# Substitutions in a minibinder against an HTH cro/C1-type domain-containing protein

The target was an HTH cro/C1-type domain-containing protein from Gammaproteobacteria.

Target sequence: MSTTLEARGALIENIRQELAAGRLPIGDAVRRLRTEVTGLHQSQFARMCRISLRTLIHIEHGDGNPTLKSLNAVFKPFGMQMGVVSVPKVSRARSLLNDLERLEKSPPGPAAN

Starting minibinder: DDDEDDEDDEEFWAELEAKVREWLREVEEERRRGGNPGFDYGPQIRMLRYMIALIEAARRRNQ

In silico complex, binder last:
């Protein structure tokens, strides 16, 4: 019974979930998929994905400005692609503050001594 | 002709393709036997098949 197959599947799913939550940097995700799931060296993985080794190194280190095309190329073998997610809501707090300010503009209650 | 074939690259890619094909066979057999409920083997199978296609293309396009 091969638990290695299940471990790899669980790893792919975990990485996908962490990426969707915005908690895993893209470069770390690519490095983990390459090393922990496929076991390929950087040069092998880059050649397989048809990107330059330099581009893959930059992607994994979080450096430079990788193209959307190159990012899709490294994620496509894992059934993933680049997408857009909502920015975490800092302005939800601003909205609540606005609501509170609106209420404060009502005459203050009798707080006089 | 195709003098850009590197013997160490060729042997490496051939061995890698063989390993990936064996991995694919194992995953498909595990899924066929029912596998573990709750595990989706689909992503691994798609990944492995795509890797094989990429490896074959890289060897053919060498390049």
């Amino acid at each position: 019974m091969s638990t290695t197959l299940e471990a790899r599947g669980a790893l792919i799913e975990n990485i996908r979930q962490e990426l969707a939550a915005g908690r895993l940097p893209i470069g770390d995700a690519v490095r983990r998929l390459r090393t922990e799931v496929t076991g390929l060296h950087q040069s092998q993985f880059a050649r397989m994905c048809r990107i330059s080794l330099r581009t893959l190194i930059h992607i994994e280190h979080g450096d430079g400005n990788p193209t959307l095309k190159s990012l899709n190329a490294v994620f496509k073998p894992f059934g993933m692609q680049m997408g857009v997610v909502s920015v975490p809501k800092v302005s939800r707090a601003r909205s609540l503050l606005n609501d509170l300010e609106r209420l404060e503009k009502s005459p203050p209650g009798p707080a006089a001594n | 002709d195709d003098d850009e074939d590197d013997e160490d690259d060729e042997e490496f890619w051939a061995e890698l393709e063989a390993k990936v094909r064996e991995w694919l066979r194992e995953v498909e057999e595990e899924r066929r036997r029912g596998g573990n409920p709750g595990f989706d083997y689909g992503p691994q199978i798609r990944m492995l098949r795509y890797m094989i296609a990429l490896i074959e293309a890289a060897r053919r396009r060498n390049q």

All structures and effects described here were computed by a structure prediction model, and binding was never measured.

## Trial 1: D9Y and N36H

In the starting binder, D9 on helix 1 formed a salt bridge with target R47, and N36 in the loop hydrogen-bonded to target E6. Replacing them with tyrosine and histidine was predicted to be damaging, so the starting design remained the current lead.

The variant could not be placed reliably on the target. Losing the charge pair or disturbing the hydrogen bond may have been responsible, but the two effects could not be separated.

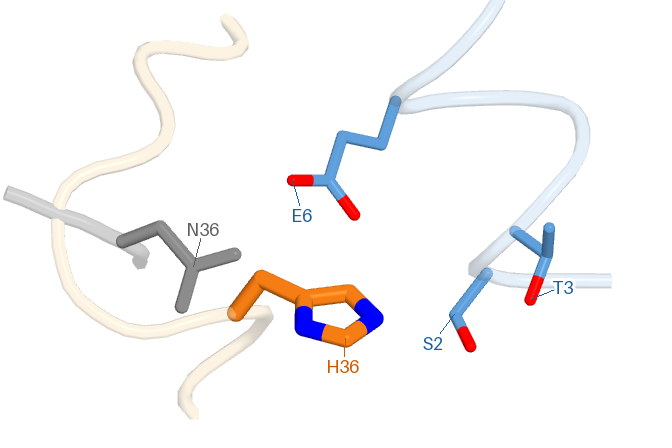
Binder substitution N36H near target S2, T3 and E6, with the old side chain in gray, the new one in orange and target residues in blue. In every panel, a dashed line is a polar contact in that particular model; a bond that most other predictions lack is treated as absent in the text.

## Trial 2: W23E, F39N and I55L

Binder W23 on helix 1 lay against target R8 and V37, loop residue F39 rested on target E6, and I55 on helix 2 grazed target M48. With glutamate, asparagine and leucine in their places, predicted binding was weaker, and the substitutions were dropped.

No dependable binding arrangement emerged. Trading two aromatic rings for smaller polar groups plausibly removed useful packing surface.

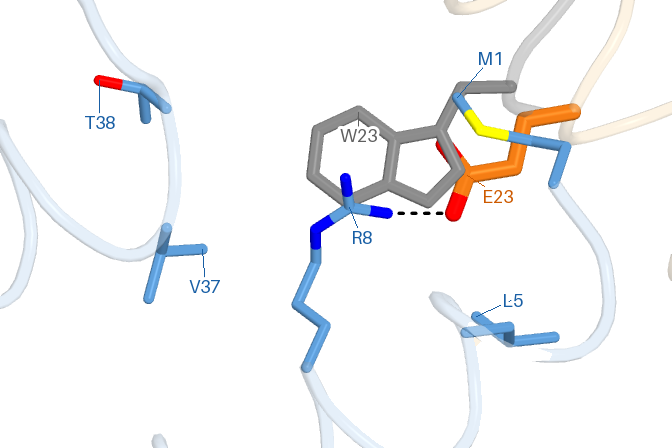
Binder W23E with target M1, L5, R8, V37 and T38.

## Trial 3: W13F

Binder W13, on helix 1, packed against target Q44 and R47. Reducing its double ring to the single ring of phenylalanine was predicted to be advantageous, and the variant became the current lead.

F13 kept both contacts and also reached target L40. The smaller ring, which lacks tryptophan's polar NH, probably fitted more comfortably between that leucine and the carbon stems of the two polar side chains.

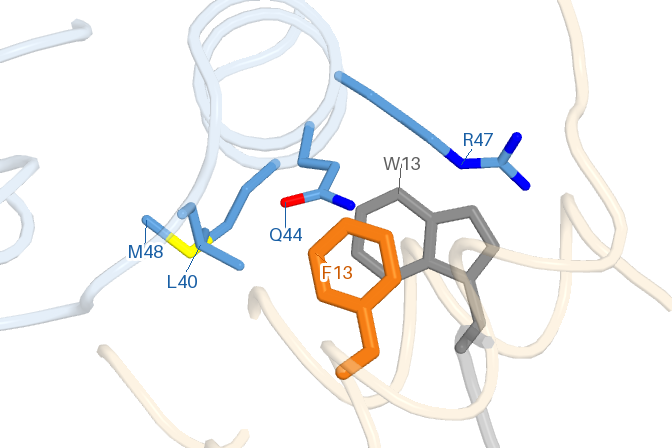
Binder W13F among target L40, Q44, R47 and M48.

## Trial 4: L16F, P43K and Q44Y

On helix 1, binder L16 contacted target T38 and L40. On helix 2, binder P43 had no consistent partner, and binder Q44 only brushed target L5 and G9. Predicted binding was stronger with phenylalanine, lysine and tyrosine at these positions, and all three were carried forward.

F16 covered the same two residues as leucine had, while K43 just reached target G79. Y44 lay against target L5 and hydrogen-bonded to target R8. Fuller packing at position 16 and tyrosine's pairing of a ring with a hydroxyl were both plausible contributors, though neither was tested alone.

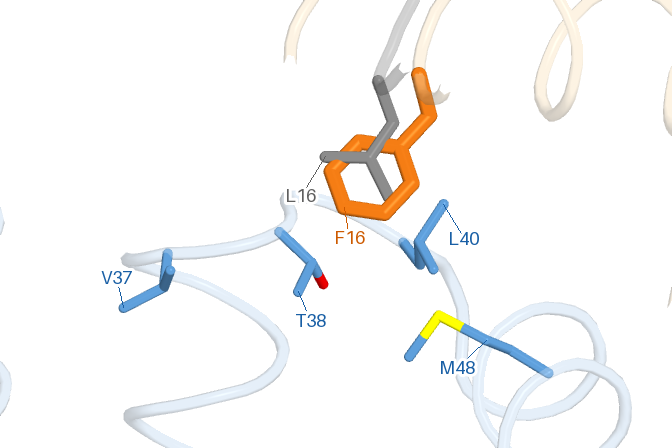
Binder L16F beside target V37, T38, L40 and M48.

## Trial 5: I55A

In the current lead, I55 on helix 2 sat against target M48. Trimming it to alanine was predicted to be damaging, and isoleucine was retained.

A55 scarcely reached the methionine. Nearby, the backbone of binder A58 gained a hydrogen bond to target R47, while binder R61 lost one to that residue's backbone. A lone methyl group was probably too small to maintain the hydrophobic contact with target M48.

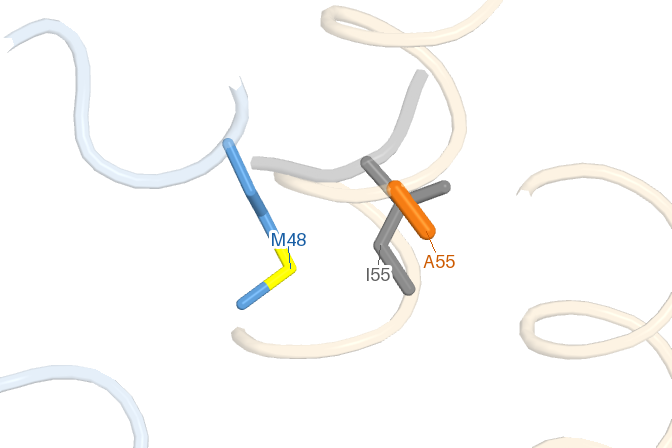
Binder I55A next to target M48.

## Trial 6: F16M and I55L

Methionine replaced binder F16, which covered target T38 and L40, and leucine replaced binder I55, which met target M48. Predicted binding was much weaker, and the current lead stood.

Both new side chains kept their predecessors' partners, but binder F13 lost its contact with target M48. These contacts did little to explain so large an effect. Shape may have mattered at either site, since methionine lacks a rigid, flat face and leucine branches differently from isoleucine.

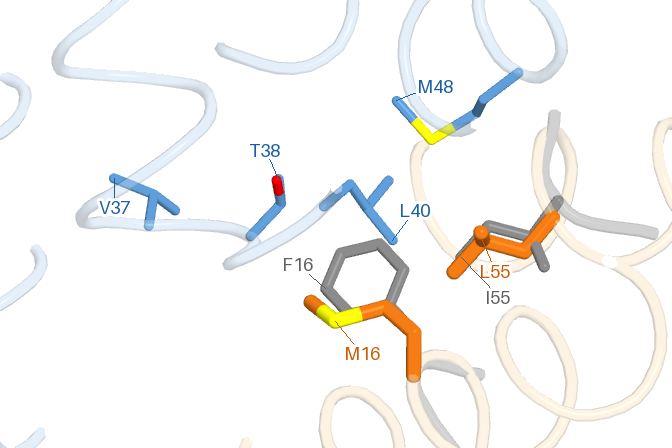
Binder F16M and I55L with target V37, T38, L40 and M48.

## Trial 7: F16H

Here binder F16 alone was changed, putting histidine in place of the ring that lay on target T38 and L40. The substitution was predicted to be severely damaging and was not kept.

H16 still touched both residues and added a hydrogen bond to the backbone of target T38. The backbone of binder A58 also gained one to target R47. The likely difficulty was polarity: removing water from histidine in a largely nonpolar site can cost more than a new hydrogen bond repays.

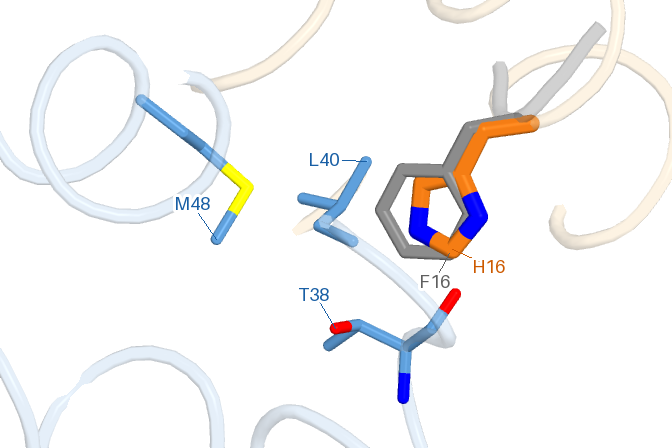
Binder F16H beside target T38, L40 and M48.

## Trial 8: D9G, F16D and E26Y

All three substitutions fell on helix 1. Binder D9 lightly touched target Q44 and R47, binder F16 rested on target T38 and L40, and binder E26 made no lasting contact. The combination gave far weaker predicted binding and was discarded.

The model found no trustworthy placement for this variant. A charge at position 16 probably suited the site poorly, in keeping with the histidine result, although glycine at position 9 could also have loosened the helix.

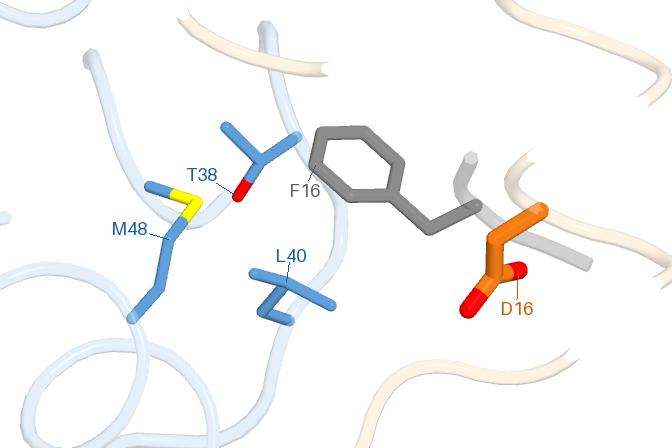
Binder F16D near target T38, L40 and M48, with the variant laid onto the earlier design's pose.

## Trial 9: V27A and A58E

Binder V27 on helix 1 leaned on target L5, while binder A58 on helix 2 was just within reach of target R47 and M48. Changing them to alanine and glutamate was predicted to be advantageous, and both substitutions entered the current lead.

E58 lay along target R47 and formed a salt bridge with it, whereas A27 only skimmed target L5. Binder Y44 gained packing against target R8, binder F13 lost target M48, and binder R61 lost its hydrogen bond to the target R47 backbone. The new charge pair was an appealing explanation, but its effect was not isolated from V27A.

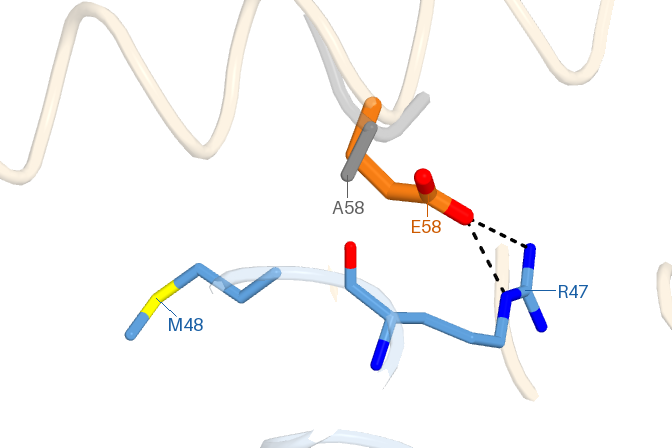
Binder A58E with target R47 and M48.

## Trial 10: F13V

Valine replaced binder F13, whose ring lay across target Q44 and R47. Predicted binding became much weaker, so phenylalanine stayed.

V13 reached only target Q44. In addition, binder M51 lost its packing on target M48, and binder N62 lost its hydrogen bond to target R47. Together with W13F, this suggested a preferred size: a single ring spanned the site, apparently fitting better than either bulky tryptophan or short valine.

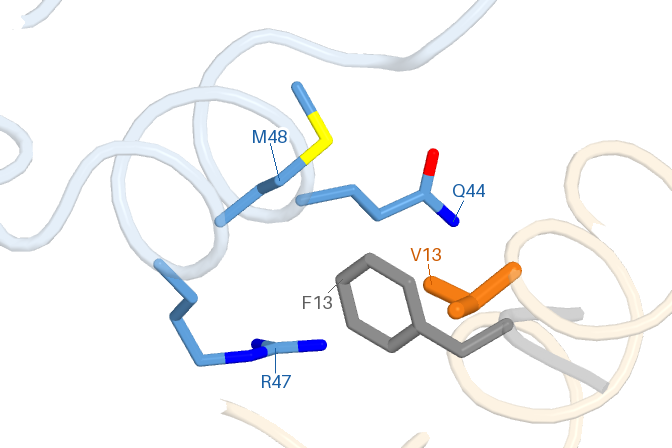
Binder F13V near target Q44, R47 and M48.

## Trial 11: W23R, K43Q and Y44K

Binder W23 and Y44 both lay against target R8, and Y44 also hydrogen-bonded to it and touched target L5. Binder K43 sat near the like charge of target R16. The three substitutions together were predicted to be highly damaging, and none was adopted.

The variant's position on the target was uncertain. Replacing two rings beside an arginine with positive side chains probably exchanged packing for repulsion, outweighing any relief from neutralizing position 43.

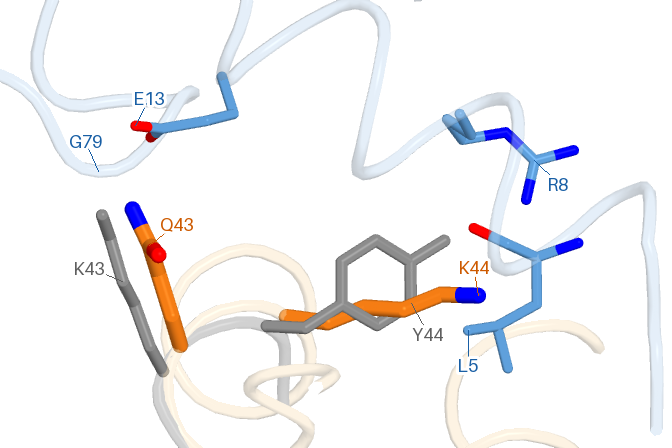
Binder Y44K and K43Q with target L5, R8, E13 and G79, the variant being laid onto the earlier design's pose.

## Trial 12: L54V, I55F and N62E

Along helix 2, binder L54 contacted target M48 and P77, binder I55 also met target M48, and binder N62 hydrogen-bonded to target R47. With valine, phenylalanine and glutamate there, predicted binding was far weaker. The current lead was unchanged.

No reliable complex was available to explain this. Shrinking one hydrophobic side chain while enlarging its neighbor may have spoiled the fit around target M48, though N62E could also have contributed.

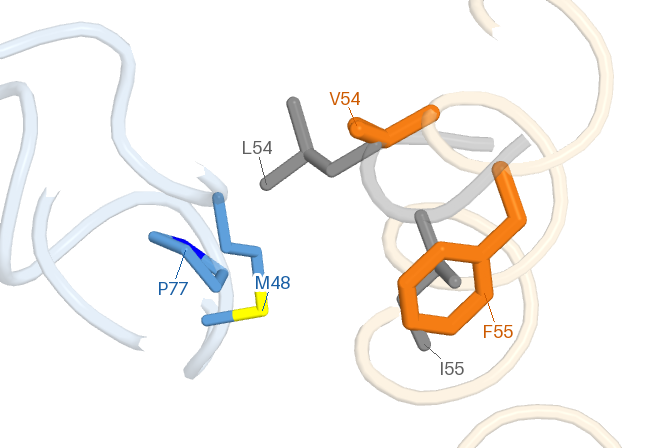
Binder L54V and I55F beside target M48 and P77.

## Trial 13: N62L

Near the end of helix 2, leucine replaced binder N62, a hydrogen-bonding partner of target R47. The substitution was predicted to be tolerated, with no clear gain, and was not carried forward.

L62 made only glancing contact with the arginine, and binder M51 no longer packed against target M48. The hydrogen bond appeared dispensable, perhaps because binder E58 already engaged target R47.

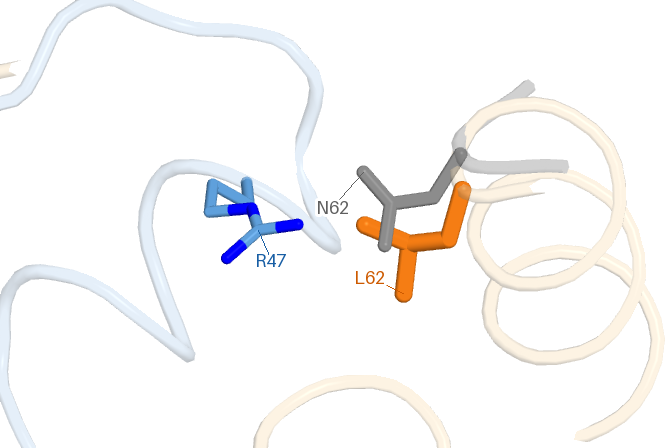
Binder N62L next to target R47.

## Trial 14: F12V

Binder F12, on helix 1, rested against target L40 and Q44. Predicted binding was stronger with valine there, and this variant became the current lead.

V12 retained only the contact with target Q44. Elsewhere, binder W23 gained packing on target V37, while binder M51 lost it on target M48. The contacts offered no clear explanation, although removing a bulky ring may have let helix 1 settle differently.

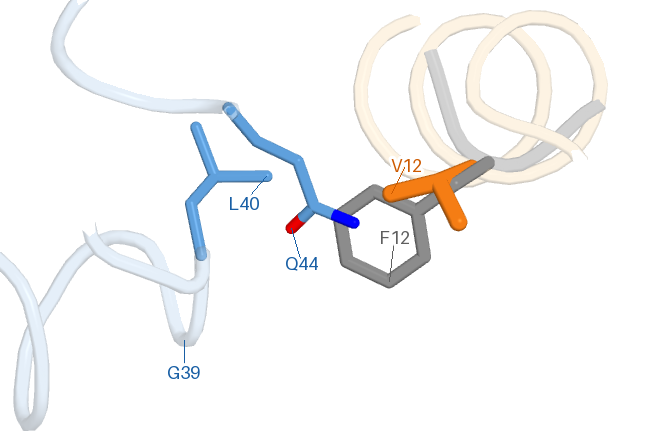
Binder F12V with target G39, L40 and Q44.

## Trial 15: D9E and E30V

Binder D9 now hydrogen-bonded to target Q44 and lay against target R47 in a salt bridge. Farther along helix 1, binder E30 touched target S2 and sat near the like charge of target E6. Substituting glutamate and valine, respectively, was predicted to be damaging, and neither was kept.

E9 hydrogen-bonded to target S43 and met target Q44 through packing and a backbone hydrogen bond, while V30 grazed target L5. Binder E10 took over the salt bridge to target R47, and binder F13 and E26 gained contacts with target M48 and L5, respectively. The shorter aspartate may have offered better geometry, but the contacts did not identify the cause.

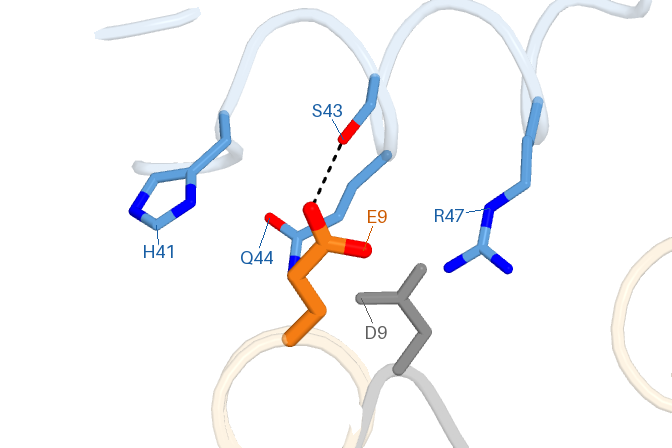
Binder D9E among target H41, S43, Q44 and R47.

## Trial 16: L48Y

Binder L48 on helix 2 had no persistent contact with the target. Tyrosine left predicted binding about the same, so leucine remained.

Y48 packed against target R8 and hydrogen-bonded to it, but binder Y44 lost its own bond to that arginine and its contact with target L5. Binder A27 and E30 gained packing on target L5, and binder F39 replaced binder N36 in packing against target E6. The gains and losses seemed to cancel.

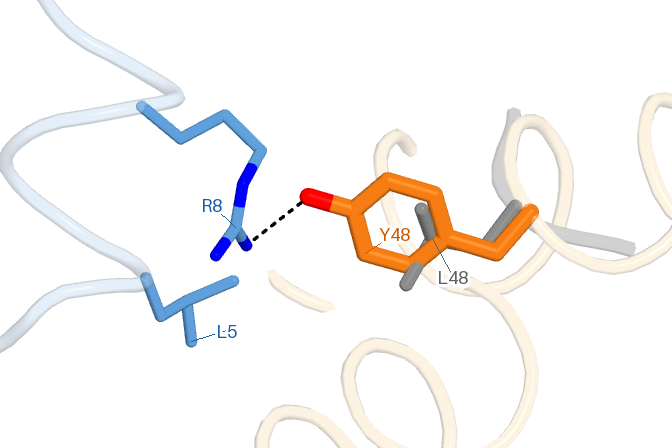
Binder L48Y near target L5 and R8.

## Trial 17: E30S

Serine replaced binder E30, which lay on target S2 and close to the negatively charged target E6. This was predicted to be tolerated without benefit, and the current lead kept glutamate.

S30 only brushed target L5. Any relief from repulsion may have been offset by lost packing, or both may have mattered little.

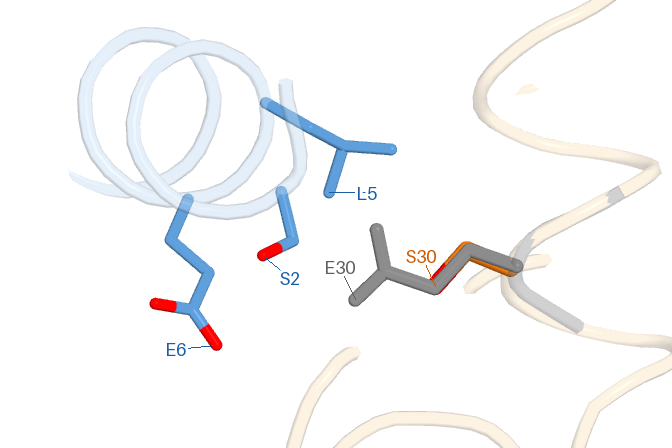
Binder E30S with target S2, L5 and E6.

## Trial 18: E11A

Binder E11, on helix 1, had no regular partner on the target. Predicted binding was essentially unchanged with alanine, which was not adopted.

A11 likewise stayed clear of the target, which probably explained the neutral result, although binder N36 lost its packing against target E6.

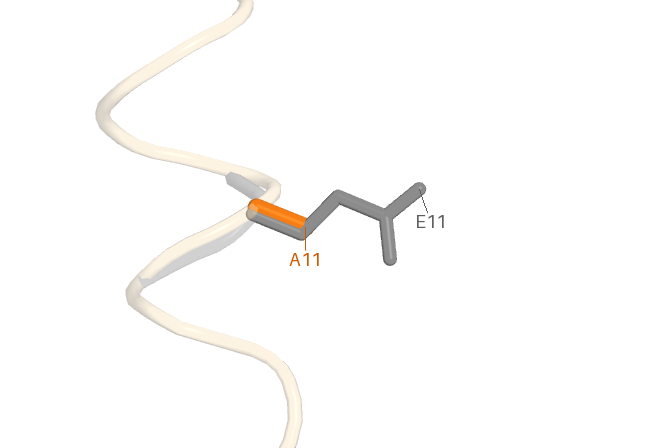
Binder E11A, with no target residue close enough to be drawn.

## Trial 19: D5E

Binder D5, in the loop before helix 1, made no sustained contact with the target. Lengthening it to glutamate was predicted to be tolerated but brought no advantage, so aspartate stayed.

E5 found no partner either. Keeping the same charge outside the interface presumably left the target facing much the same surface.

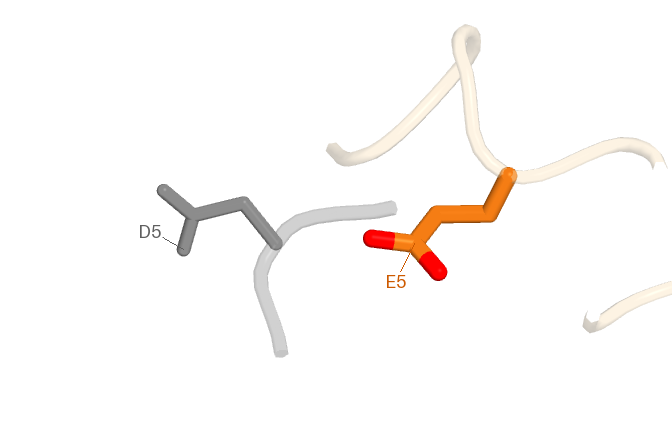
Binder D5E, with the old binder laid onto the new pose and no target residue close enough to be drawn.

## The final design

The best design overall came from trial 14 and carried F12V, W13F, L16F, V27A, P43K, Q44Y and A58E. Its predicted binding was far stronger than that of the starting design, and its interface was modelled with confidence.

Final minibinder: DDDEDDEDDEEVFAEFEAKVREWLREAEEERRRGGNPGFDYGKYIRMLRYMIALIEAERRRNQ

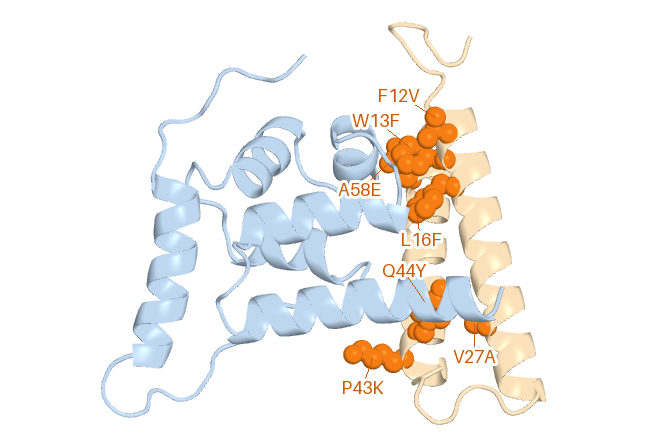
The whole final complex, with the target in pale blue, the binder in pale orange and side chains that differ from the start as orange spheres.

## What the predictions favored for this target

On helix 1, the predictions favored phenylalanine at binder position 13, against target Q44 and R47, and at position 16, against target T38 and L40. Tryptophan and especially valine fared worse at 13, and polar histidine fared much worse at 16. At neighboring position 12, valine was preferred to phenylalanine. On helix 2, isoleucine at 55 suited target M48 better than alanine did. Binder M47, Y50 and M51 together covered target I12, K76, P77 and F78, but were never varied.

Other preferences rested on combined substitutions and were less certain. The favored design met target R47 with acidic side chains, aspartate at binder position 9 and glutamate at 58. It met target R8 with aromatic ones, tryptophan at 23 and tyrosine at 44, and kept leucine at 54 against target P77. Binder positions 5, 11, 30, 48 and 62 each tolerated the one substitution tried there alone.

The predictions argued against shrinking binder positions 13 or 55 and against making position 16 polar or charged. More tentatively, they disfavored placing positive charges beside target R8. Added hydrogen bonds were not enough by themselves, and the fit of the nonpolar side chains appeared to matter more.